Side-chain edits in a nanobody modelled against a WxcM-like domain-containing protein

A lysine on one strand of the target, a bacterial WxcM-like domain-containing protein, stood out in the starting complex, where both CDR1 and CDR3 of the nanobody converged on it. All structures and effects described here were computed from models of the binding interface, not measured.

Target sequence: MKPIPKHSDERGFLIEFLREDENILNFKGQVYASTISPGDIRGNHYHNEKTEIFCVLKGKLKVLIQNINSNKVDEFILDGNKEDLDRLLVPPKFAHTFTNIGNEEVILLAWGNKVHNHEDPDQYEFIIKKQ

Starting nanobody: QVQLQESGGGLVQAGGSLRLSCAVSGITFSAFVMYWYRQAPGKQRELVAIITTKDKILYADSAKGRFTISRDNTKNTVYLQMDNLKPEDTAVYYCNASNEDGDYWGQGTQVTVSS

Here is the predicted structure of the unmutated complex.
Amino acid sequence: MKPIPKHSDERGFLIEFLREDENILNFKGQVYASTISPGDIRGNHYHNEKTEIFCVLKGKLKVLIQNINSNKVDEFILDGNKEDLDRLLVPPKFAHTFTNIGNEEVILLAWGNKVHNHEDPDQYEFIIKKQ
Amino acid sequence: QVQLQESGGGLVQAGGSLRLSCAVSGITFSAFVMYWYRQAPGKQRELVAIITTKDKILYADSAKGRFTISRDNTKNTVYLQMDNLKPEDTAVYYCNASNEDGDYWGQGTQVTVSS
């Protein structure tokens, strides 16, 4: 996806995470934020129907993405210290794993094109077990 | 300078075991997340395992139940114990060290599993 600029001054910064005129939104879904402590991993799942878009506002996150029907792993860095922040689109059936590779808390901003249903979530573990 | 040196590869019969090591110098090893990847001829690189600075561990589905990642911060070394090896595990195995300051790769060690 196209990176978005930080509009910065001495008070801080502003970003326009997603815009209607980018033609990527269907006007449905939810935005959420989460944090990831240094050395922690989040995600490790895929969705059957949901598309998500991610952006890191603070810290440095290594993202691994794999289609569930493939062994190929793609690597992305989401770095909140860049002038232009990268956005990562994750389509359905792509497992994703977020690892905080830095020494500060990561702030992760996300949009999903479907609202999360707590009683019937569209989340499937990409199962990795120690024997 | 930063060096990552994999070792412990070789030829092994199916069902056998190997232990890979990756010795790291030139960085503060305990501050890096360590990864094992592999790449078979004509294929793309794939994840095998992750071990973080807090010893959080994640395995790729292809490694589940057969491989064990560990790290020893006193020896600046990450390990991959590979048990019940199969011909499809044949690949060059790479270690990777990542943190906010850098992303460093070893040159790889060949693992060949014969039937």
């Amino acid at each position: 996806m196209k990176p978005i600029p930080k509009h910065s001054d001495e008070r801080g910064f502003l970003i326009e995470f997603l815009r209607e005129d980018e033609n990527i939104l269907n006007f449905k879904g939810q935005v959420y934020a989460s944090t990831i402590s240094p050395g922690d991993i989040r995600g490790n799942h895929y969705h059957n129907e949901k598309t998500e878009i991610f952006c890191v506002l603070k810290g440095k996150l290594k993202v691994l993405i794999q289609n569930i029907n493939s062994n190929k792993v793609d690597e992305f860095i989401l770095d909140g210290n860049k002038e232009d922040l990268d956005r990562l689109l994750v389509p359905p059936k792509f497992a994703h794993t977020f690892t905080n590779i830095g020494n500060e808390e990561v702030i992760l901003l996300a949009w999903g094109n479907k609202v999360h249903n707590h009683e019937d979530p569209d989340q499937y573990e990409f199962i990795i077990k120690k024997q | 300078q930063v060096q990552l040196q994999e070792s412990g590869g070789g030829l092994v019969q199916a069902g056998g075991s190997l232990r890979l090591s990756c010795a790291v110098s030139g960085i503060t090893f305990s501050a890096f997340v360590m990864y094992w990847y592999r790449q078979a001829p004509g294929k793309q690189r794939e994840l095998v395992a992750i071990i973080t600075t807090k010893d959080k561990i994640l395995y790729a589905d292809s490694a589940k139940g057969r491989f064990t990642i560990s790290r020893d911060n006193t020896k600046n070394t990450v390990y991959l114990q590979m048990d019940n090896l199969k011909p499809e595990d044949t690949a060059v195995y790479y270690c990777n060290a990542s943190n906010e300051d850098g992303d460093y790769w070893g040159q790889g060690t060949q693992v060949t599993v014969s039937s």

Residues were numbered sequentially along each chain, not by an antibody scheme. That lysine was target Lys62. Nearby, CDR3 ran alongside target Ile101 to Asn103, while CDR2 lay over target Pro38 to Ile41. Every edit was made in the nanobody, and each variant was compared with the parent sequence, the best design up to that point.

(1) The CDR2 edits p.Ile50Tyr and p.Leu58Thr were combined. Ile50 had grazed target Ile41, Leu64, Thr97 and Thr99, and Leu58 had rested against target Ile41, Asn44, Thr97 and Ile128. Predicted affinity was much lower, and no reliable complex emerged. Crowding by tyrosine or lost hydrophobic surface at position 58 could have been responsible.

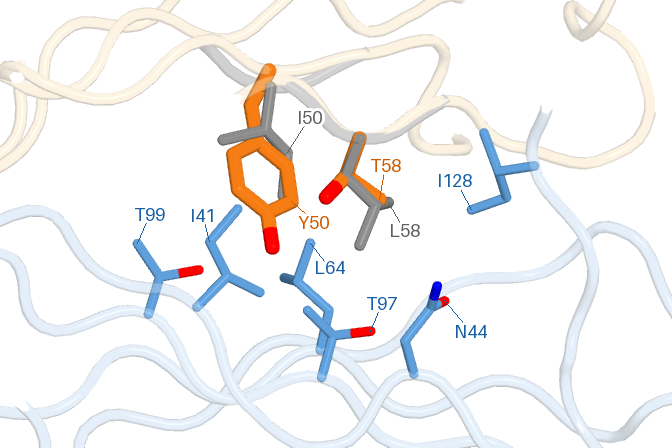
Edits p.Ile50Tyr and p.Leu58Thr, overlaid on the parent's pose near target Ile41, Asn44 and Leu64, with old side chains gray, new ones orange and target residues blue. Here and below, any dashes link polar atoms that lie close in one sampled model; the text follows the consensus of the predictions, so the two can differ.

(2) The edit p.Thr53Phe replaced a CDR2 residue that only brushed target Gly39. The variant was predicted to bind more tightly and became the parent sequence. Phe53 lay against target Pro38 and Gly39, and nanobody Lys56 gained nonpolar contact with target Asp40. Proline and glycine offer a compact surface that probably suited a flat ring.

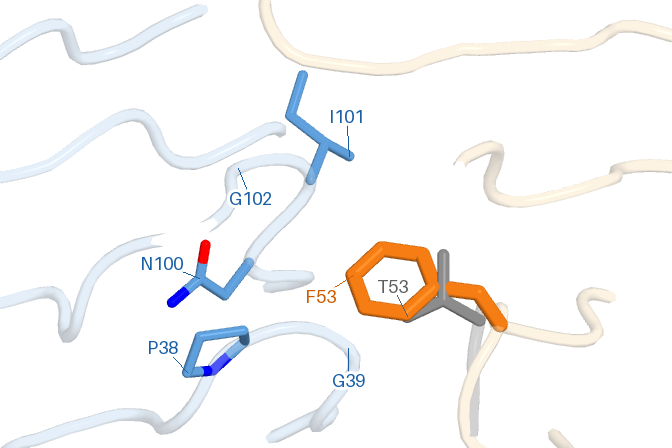
Edit p.Thr53Phe beside target Pro38 and Gly39.

(3) In CDR2, p.Phe53Leu was paired with p.Lys56Ala. Phe53 had covered target Pro38 and Gly39, and Lys56 had leaned on target Asp40 and Ile41. The variant was predicted to bind far more weakly and could not be placed with confidence. Loss of the ring, of the long cationic side chain, or of both may have loosened the loop.

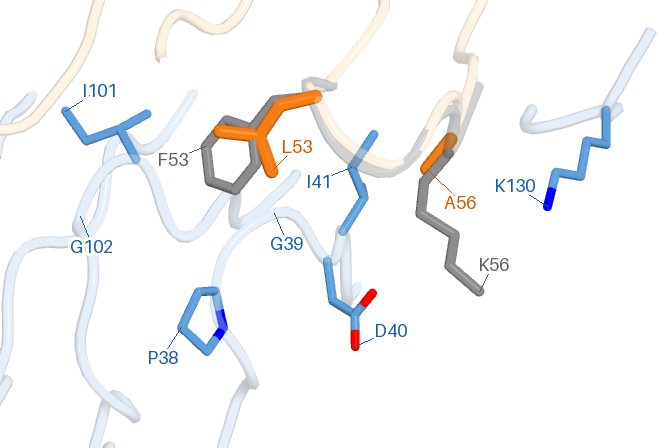
Edits p.Phe53Leu and p.Lys56Ala near target Pro38, Gly39, Asp40 and Ile41.

(4) The edit p.Leu58Trp enlarged a CDR2 side chain that touched target Ile41, Asn44 and Thr97. Predicted affinity was lower. Trp58 retained only target Asn44, suggesting that in this parent the bulky ring could not occupy the leucine's place.

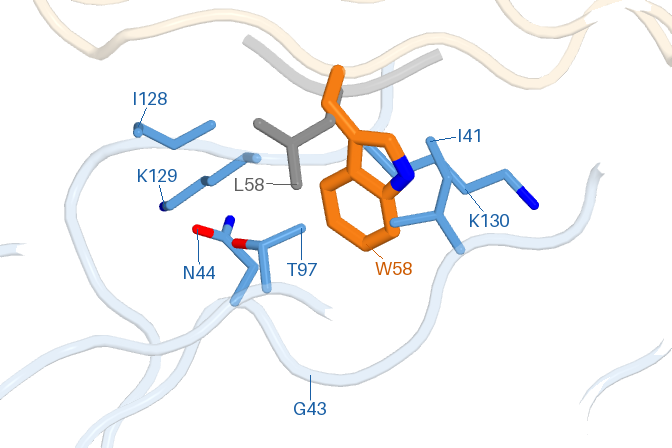
Edit p.Leu58Trp near target Ile41, Asn44 and Thr97.

(5) The CDR2 edit p.Lys54His altered a residue that hydrogen-bonded to the backbone of target Pro38, touched Gly39 and formed a salt bridge with Asp40. Weaker binding was predicted. His54 kept the hydrogen bond and the glycine contact but lost the salt bridge, a likely cost of its shorter, mostly neutral side chain.

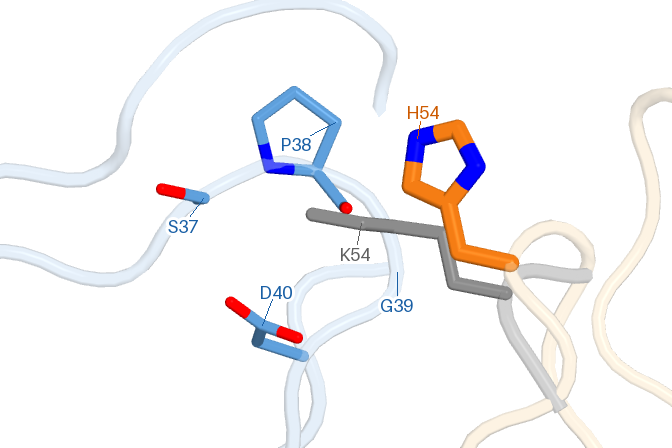
Edit p.Lys54His beside target Pro38, Gly39 and Asp40.

(6) The edits p.Lys56Arg (CDR2) and p.Glu100Gln (CDR3) came together. Lys56 had lain against target Asp40 and Ile41, while Glu100 had touched target Gly102 and hydrogen-bonded to Lys60, Ile101 and Asn103. Predicted affinity was higher, and both edits were carried forward. Arg56 formed a salt bridge with target Asp40. Gln100 preserved the main-chain bonds and bonded to the backbone of target Asn103, and nanobody Ser98 gained contact with target Ile101. Either the salt bridge or the removal of a negative charge, which in the starting design sat near target Glu104, may have helped.

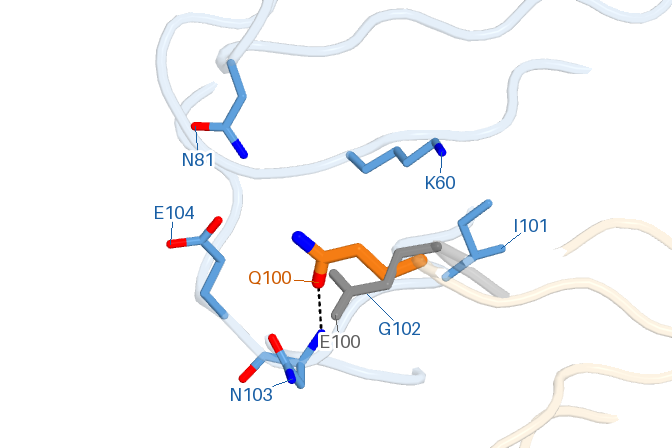
Edit p.Glu100Gln near target Lys60, Ile101, Asn103 and Glu104.

(7) This variant combined p.Lys54Asn with the CDR3 edit p.Asn96Glu. Lys54 had engaged target Pro38, Gly39 and Asp40, and Asn96 had hydrogen-bonded to target Lys62. It was predicted to bind more weakly. Asn54 lost the salt bridge to target Asp40. Glu96 gained one with target Lys62 but sat close to target Glu75, where repulsion may have offset the benefit.

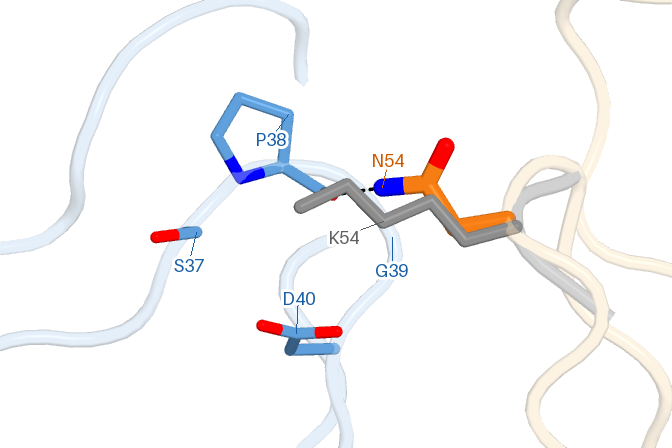
Edit p.Lys54Asn beside target Pro38, Gly39 and Asp40.

(8) The CDR2 edit p.Thr52Leu changed a residue that hydrogen-bonded to the backbone of target Gly39 and nestled against Gly39 and Ile41. Predicted affinity fell sharply, with no dependable binding orientation. Leucine lacks the hydroxyl and was probably too large for this position.

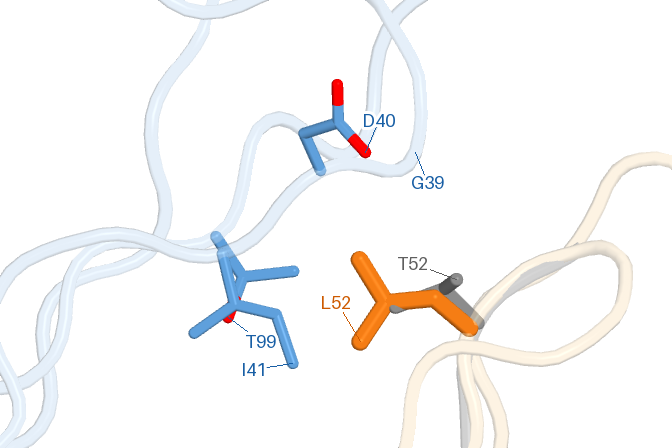
Edit p.Thr52Leu, overlaid on the parent's pose near target Gly39 and Ile41.

(9) The edits p.Ile57Thr and p.Leu58Ile changed neighbouring CDR2 residues. Ile57 had made no persistent contact, whereas Leu58 had met target Ile41, Asn44 and Ile127. Predicted affinity was lower. Thr57 skimmed target Lys130, Ile58 exchanged target Ile127 for Ile128, and nanobody Tyr59 reached target Gln131. Across the interface, nanobody Ser98 lost target Lys62 and Ile101, so a shift of the whole nanobody may have cost more than it gained.

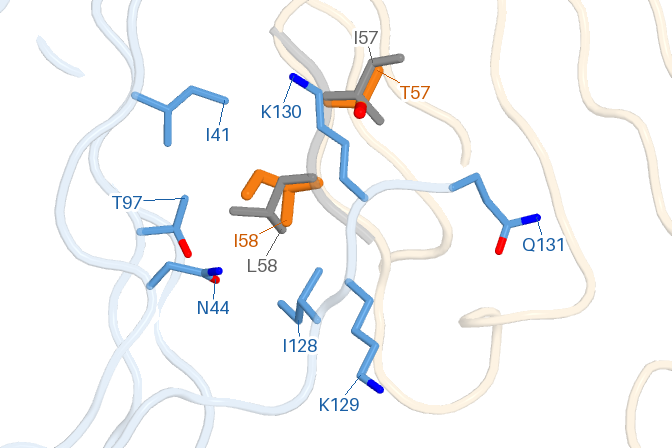
Edits p.Ile57Thr and p.Leu58Ile near target Ile41, Asn44, Ile128 and Lys130.

(10) Next, p.Tyr59Leu (CDR2) accompanied p.Asp103Phe (CDR3). Tyr59 had made marginal contact with target Ile127, and Asp103 had formed a salt bridge with target Lys62, close to Glu75. Much weaker binding was predicted, and the pose was uncertain. Placing a nonpolar ring among charges was one plausible cause, although Tyr59 may also have supported the nanobody's fold.

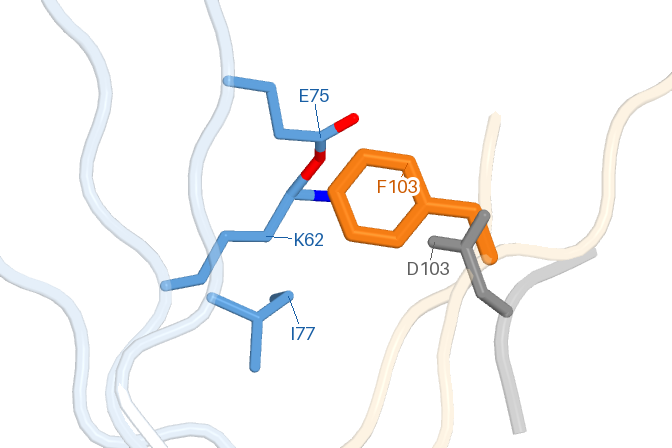
Edit p.Asp103Phe, overlaid on the parent's pose near target Lys62, Glu75 and Ile77.

(11) The CDR2 edits p.Lys54Leu and p.Leu58Val replaced the lysine that bridged to target Asp40 and the leucine that met target Ile41, Asn44 and Ile127. The variant was predicted to bind far more weakly and had no convincing pose. Leucine could supply neither the lysine's charge nor its side-chain hydrogen bonding, and the shorter valine may have left a gap.

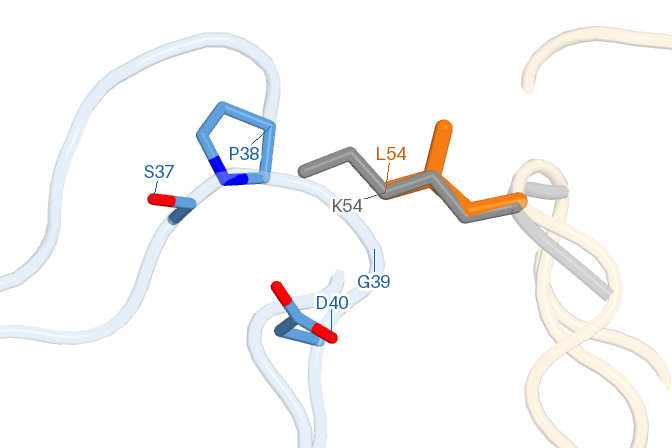
Edit p.Lys54Leu beside target Pro38, Gly39 and Asp40.

(12) The edits p.Val33Leu (CDR1) and p.Tyr59Val (CDR2) were made together. Val33 had sat against target Thr99 and Ile101, and Tyr59 had grazed target Ile127. Predicted affinity was far lower, and the complex was poorly defined. The larger leucine may have crowded the strand, but loss of Tyr59, shared with variant 10, could equally have mattered.

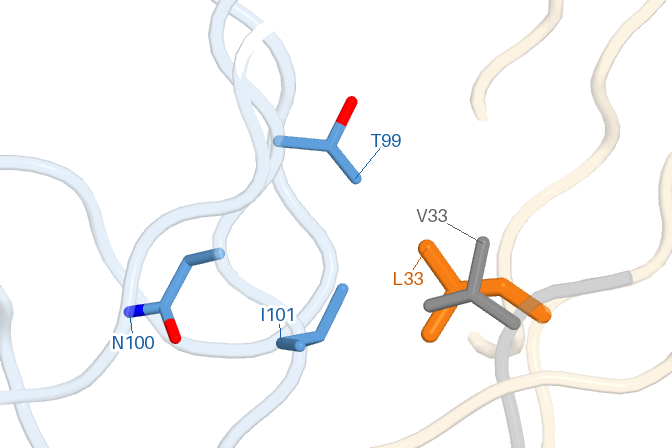
Edit p.Val33Leu near target Thr99 and Ile101.

(13) In CDR3, p.Ser98Asn was combined with p.Asn99Thr. Ser98 had hydrogen-bonded to target Lys62 and touched Ile101, which Asn99 only brushed. Predicted affinity dropped steeply. The new residues kept these contacts, but nanobody Gln100 lost its main-chain bond to target Ile101 and its contact with Gly102, and framework Glu46 parted from target Asn71. The pair probably disturbed the alignment of CDR3.

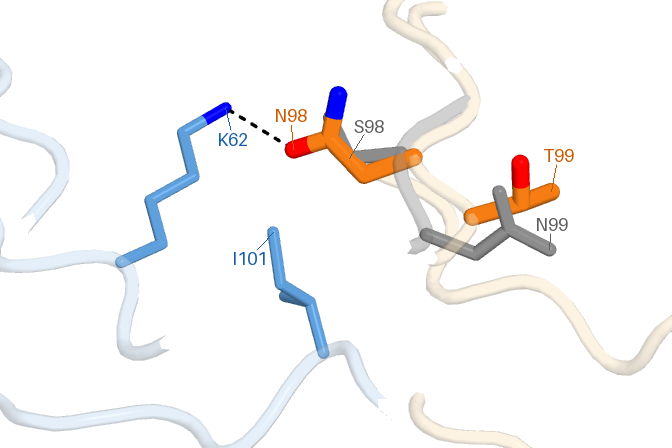
Edits p.Ser98Asn and p.Asn99Thr near target Lys62 and Ile101.

(14) The edit p.Ile57Leu affected a CDR2 residue with no lasting target contact. Predicted affinity was essentially unchanged, and the parent sequence was retained. Leu57 reached target Gln131, and nanobody Leu58 gained target Ile128, but these contacts near the target's chain end apparently added little.

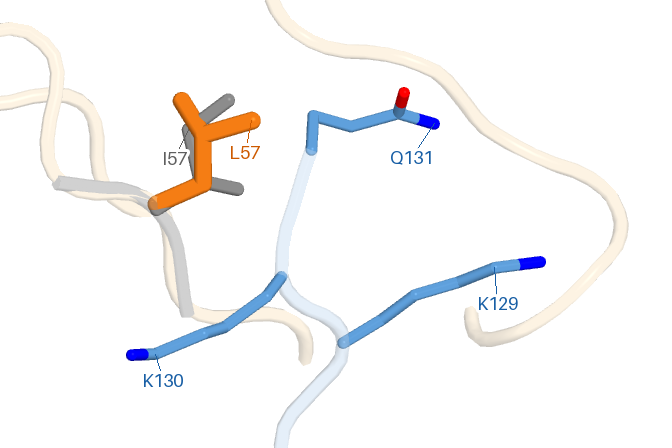
Edit p.Ile57Leu near target Lys129, Lys130 and Gln131.

(15) The CDR2 edits p.Thr52Gly and p.Lys54Asn replaced residues that hydrogen-bonded to the target backbone at Gly39 and Pro38, respectively; Lys54 had also paired with target Asp40. The variant was predicted to bind much more weakly, without a trustworthy pose. Losing both hydroxyl and charge, with added flexibility from glycine, probably released this end of the interface.

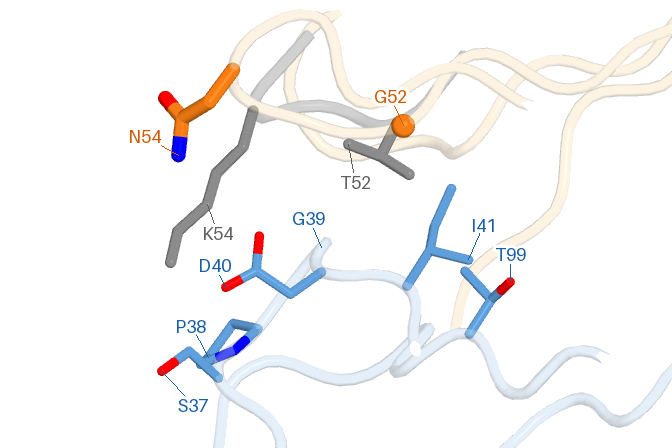
Edits p.Thr52Gly and p.Lys54Asn near target Pro38, Gly39, Asp40 and Ile41.

(16) Here p.Leu58Trp (CDR2) was paired with p.Ser98Glu (CDR3). Leu58 had touched target Ile41, Asn44 and Ile127, and Ser98 had engaged target Lys62 and Ile101. Predicted affinity was higher, and this variant became the parent sequence. Trp58 moved onto target Leu64 and Val73, Glu98 formed a salt bridge with target Lys62, and framework Asp61 hydrogen-bonded to target Gln66. Nanobody Val33, Tyr35 and Gln44 lost contact with target Thr99, Lys62 and Lys72, respectively. Unlike in variant 4, the tryptophan found a hydrophobic patch, perhaps aided by Glu98 or by the edits from variant 6. Neither new residue could be credited alone.

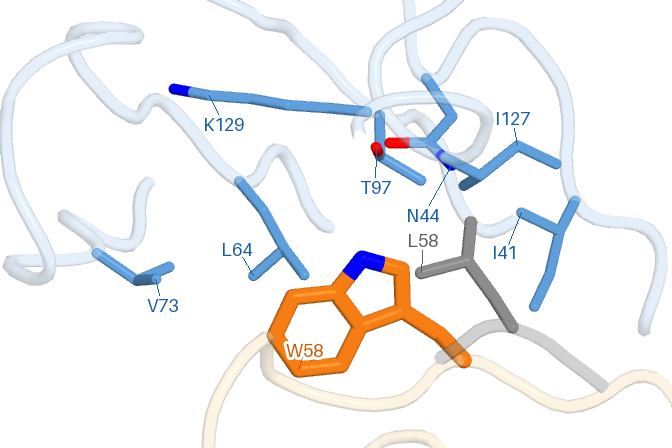
Edit p.Leu58Trp near target Ile41, Asn44, Leu64 and Val73.

(17) The CDR2 edit p.Lys54Tyr replaced the lysine that engaged target Pro38, Gly39 and Asp40. Predicted affinity was far lower, and no credible complex was obtained. The bulky, neutral ring could not form the salt bridge and may have fitted poorly.

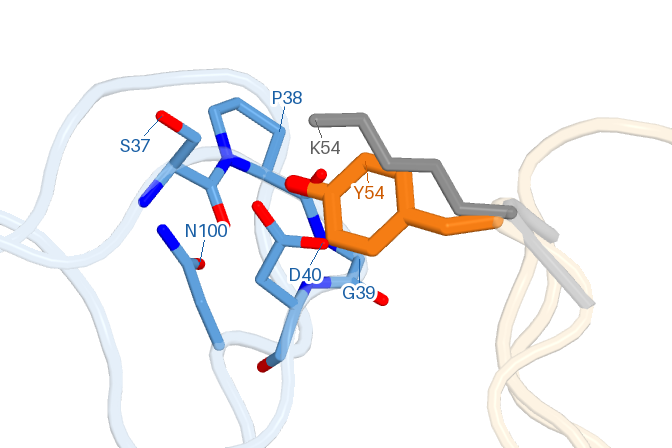
Edit p.Lys54Tyr, overlaid on the parent's pose near target Pro38, Gly39 and Asp40.

The best design was variant 16, carrying p.Thr53Phe, p.Lys56Arg, p.Leu58Trp, p.Ser98Glu and p.Glu100Gln. Its interface was modelled with confidence, and it was predicted to bind far more tightly than the starting nanobody.

Final nanobody: QVQLQESGGGLVQAGGSLRLSCAVSGITFSAFVMYWYRQAPGKQRELVAIITFKDRIWYADSAKGRFTISRDNTKNTVYLQMDNLKPEDTAVYYCNAENQDGDYWGQGTQVTVSS

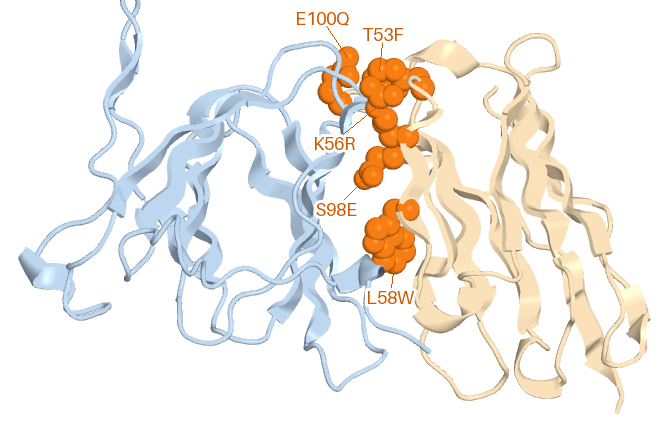
The final complex, with the target pale blue, the nanobody pale orange and side chains that differ from the start as orange spheres.

Around target Pro38 to Ile41, the predictions favored a small hydroxyl-bearing residue at nanobody position 52, an aromatic ring at 53, and long cationic side chains at 54 and 56 facing target Asp40. At the other end, they favored Glu98 paired with target Lys62 and a neutral Gln100 hydrogen-bonded along the target backbone, although each was tested only with another edit. Tryptophan at 58 was favored only when it reached target Leu64 and Val73, while framework Tyr37, Leu47 and Asp61 completed the interface at target Glu75, Leu64 and Gln66.

The predictions disfavored every variant that replaced Lys54 or Thr52, and those that loosened CDR3 from target Ile101. Paired edits also suggested caution with a new acid beside target Glu75, a smaller residue at nanobody position 58, or removal of nanobody Tyr59 or Asp103.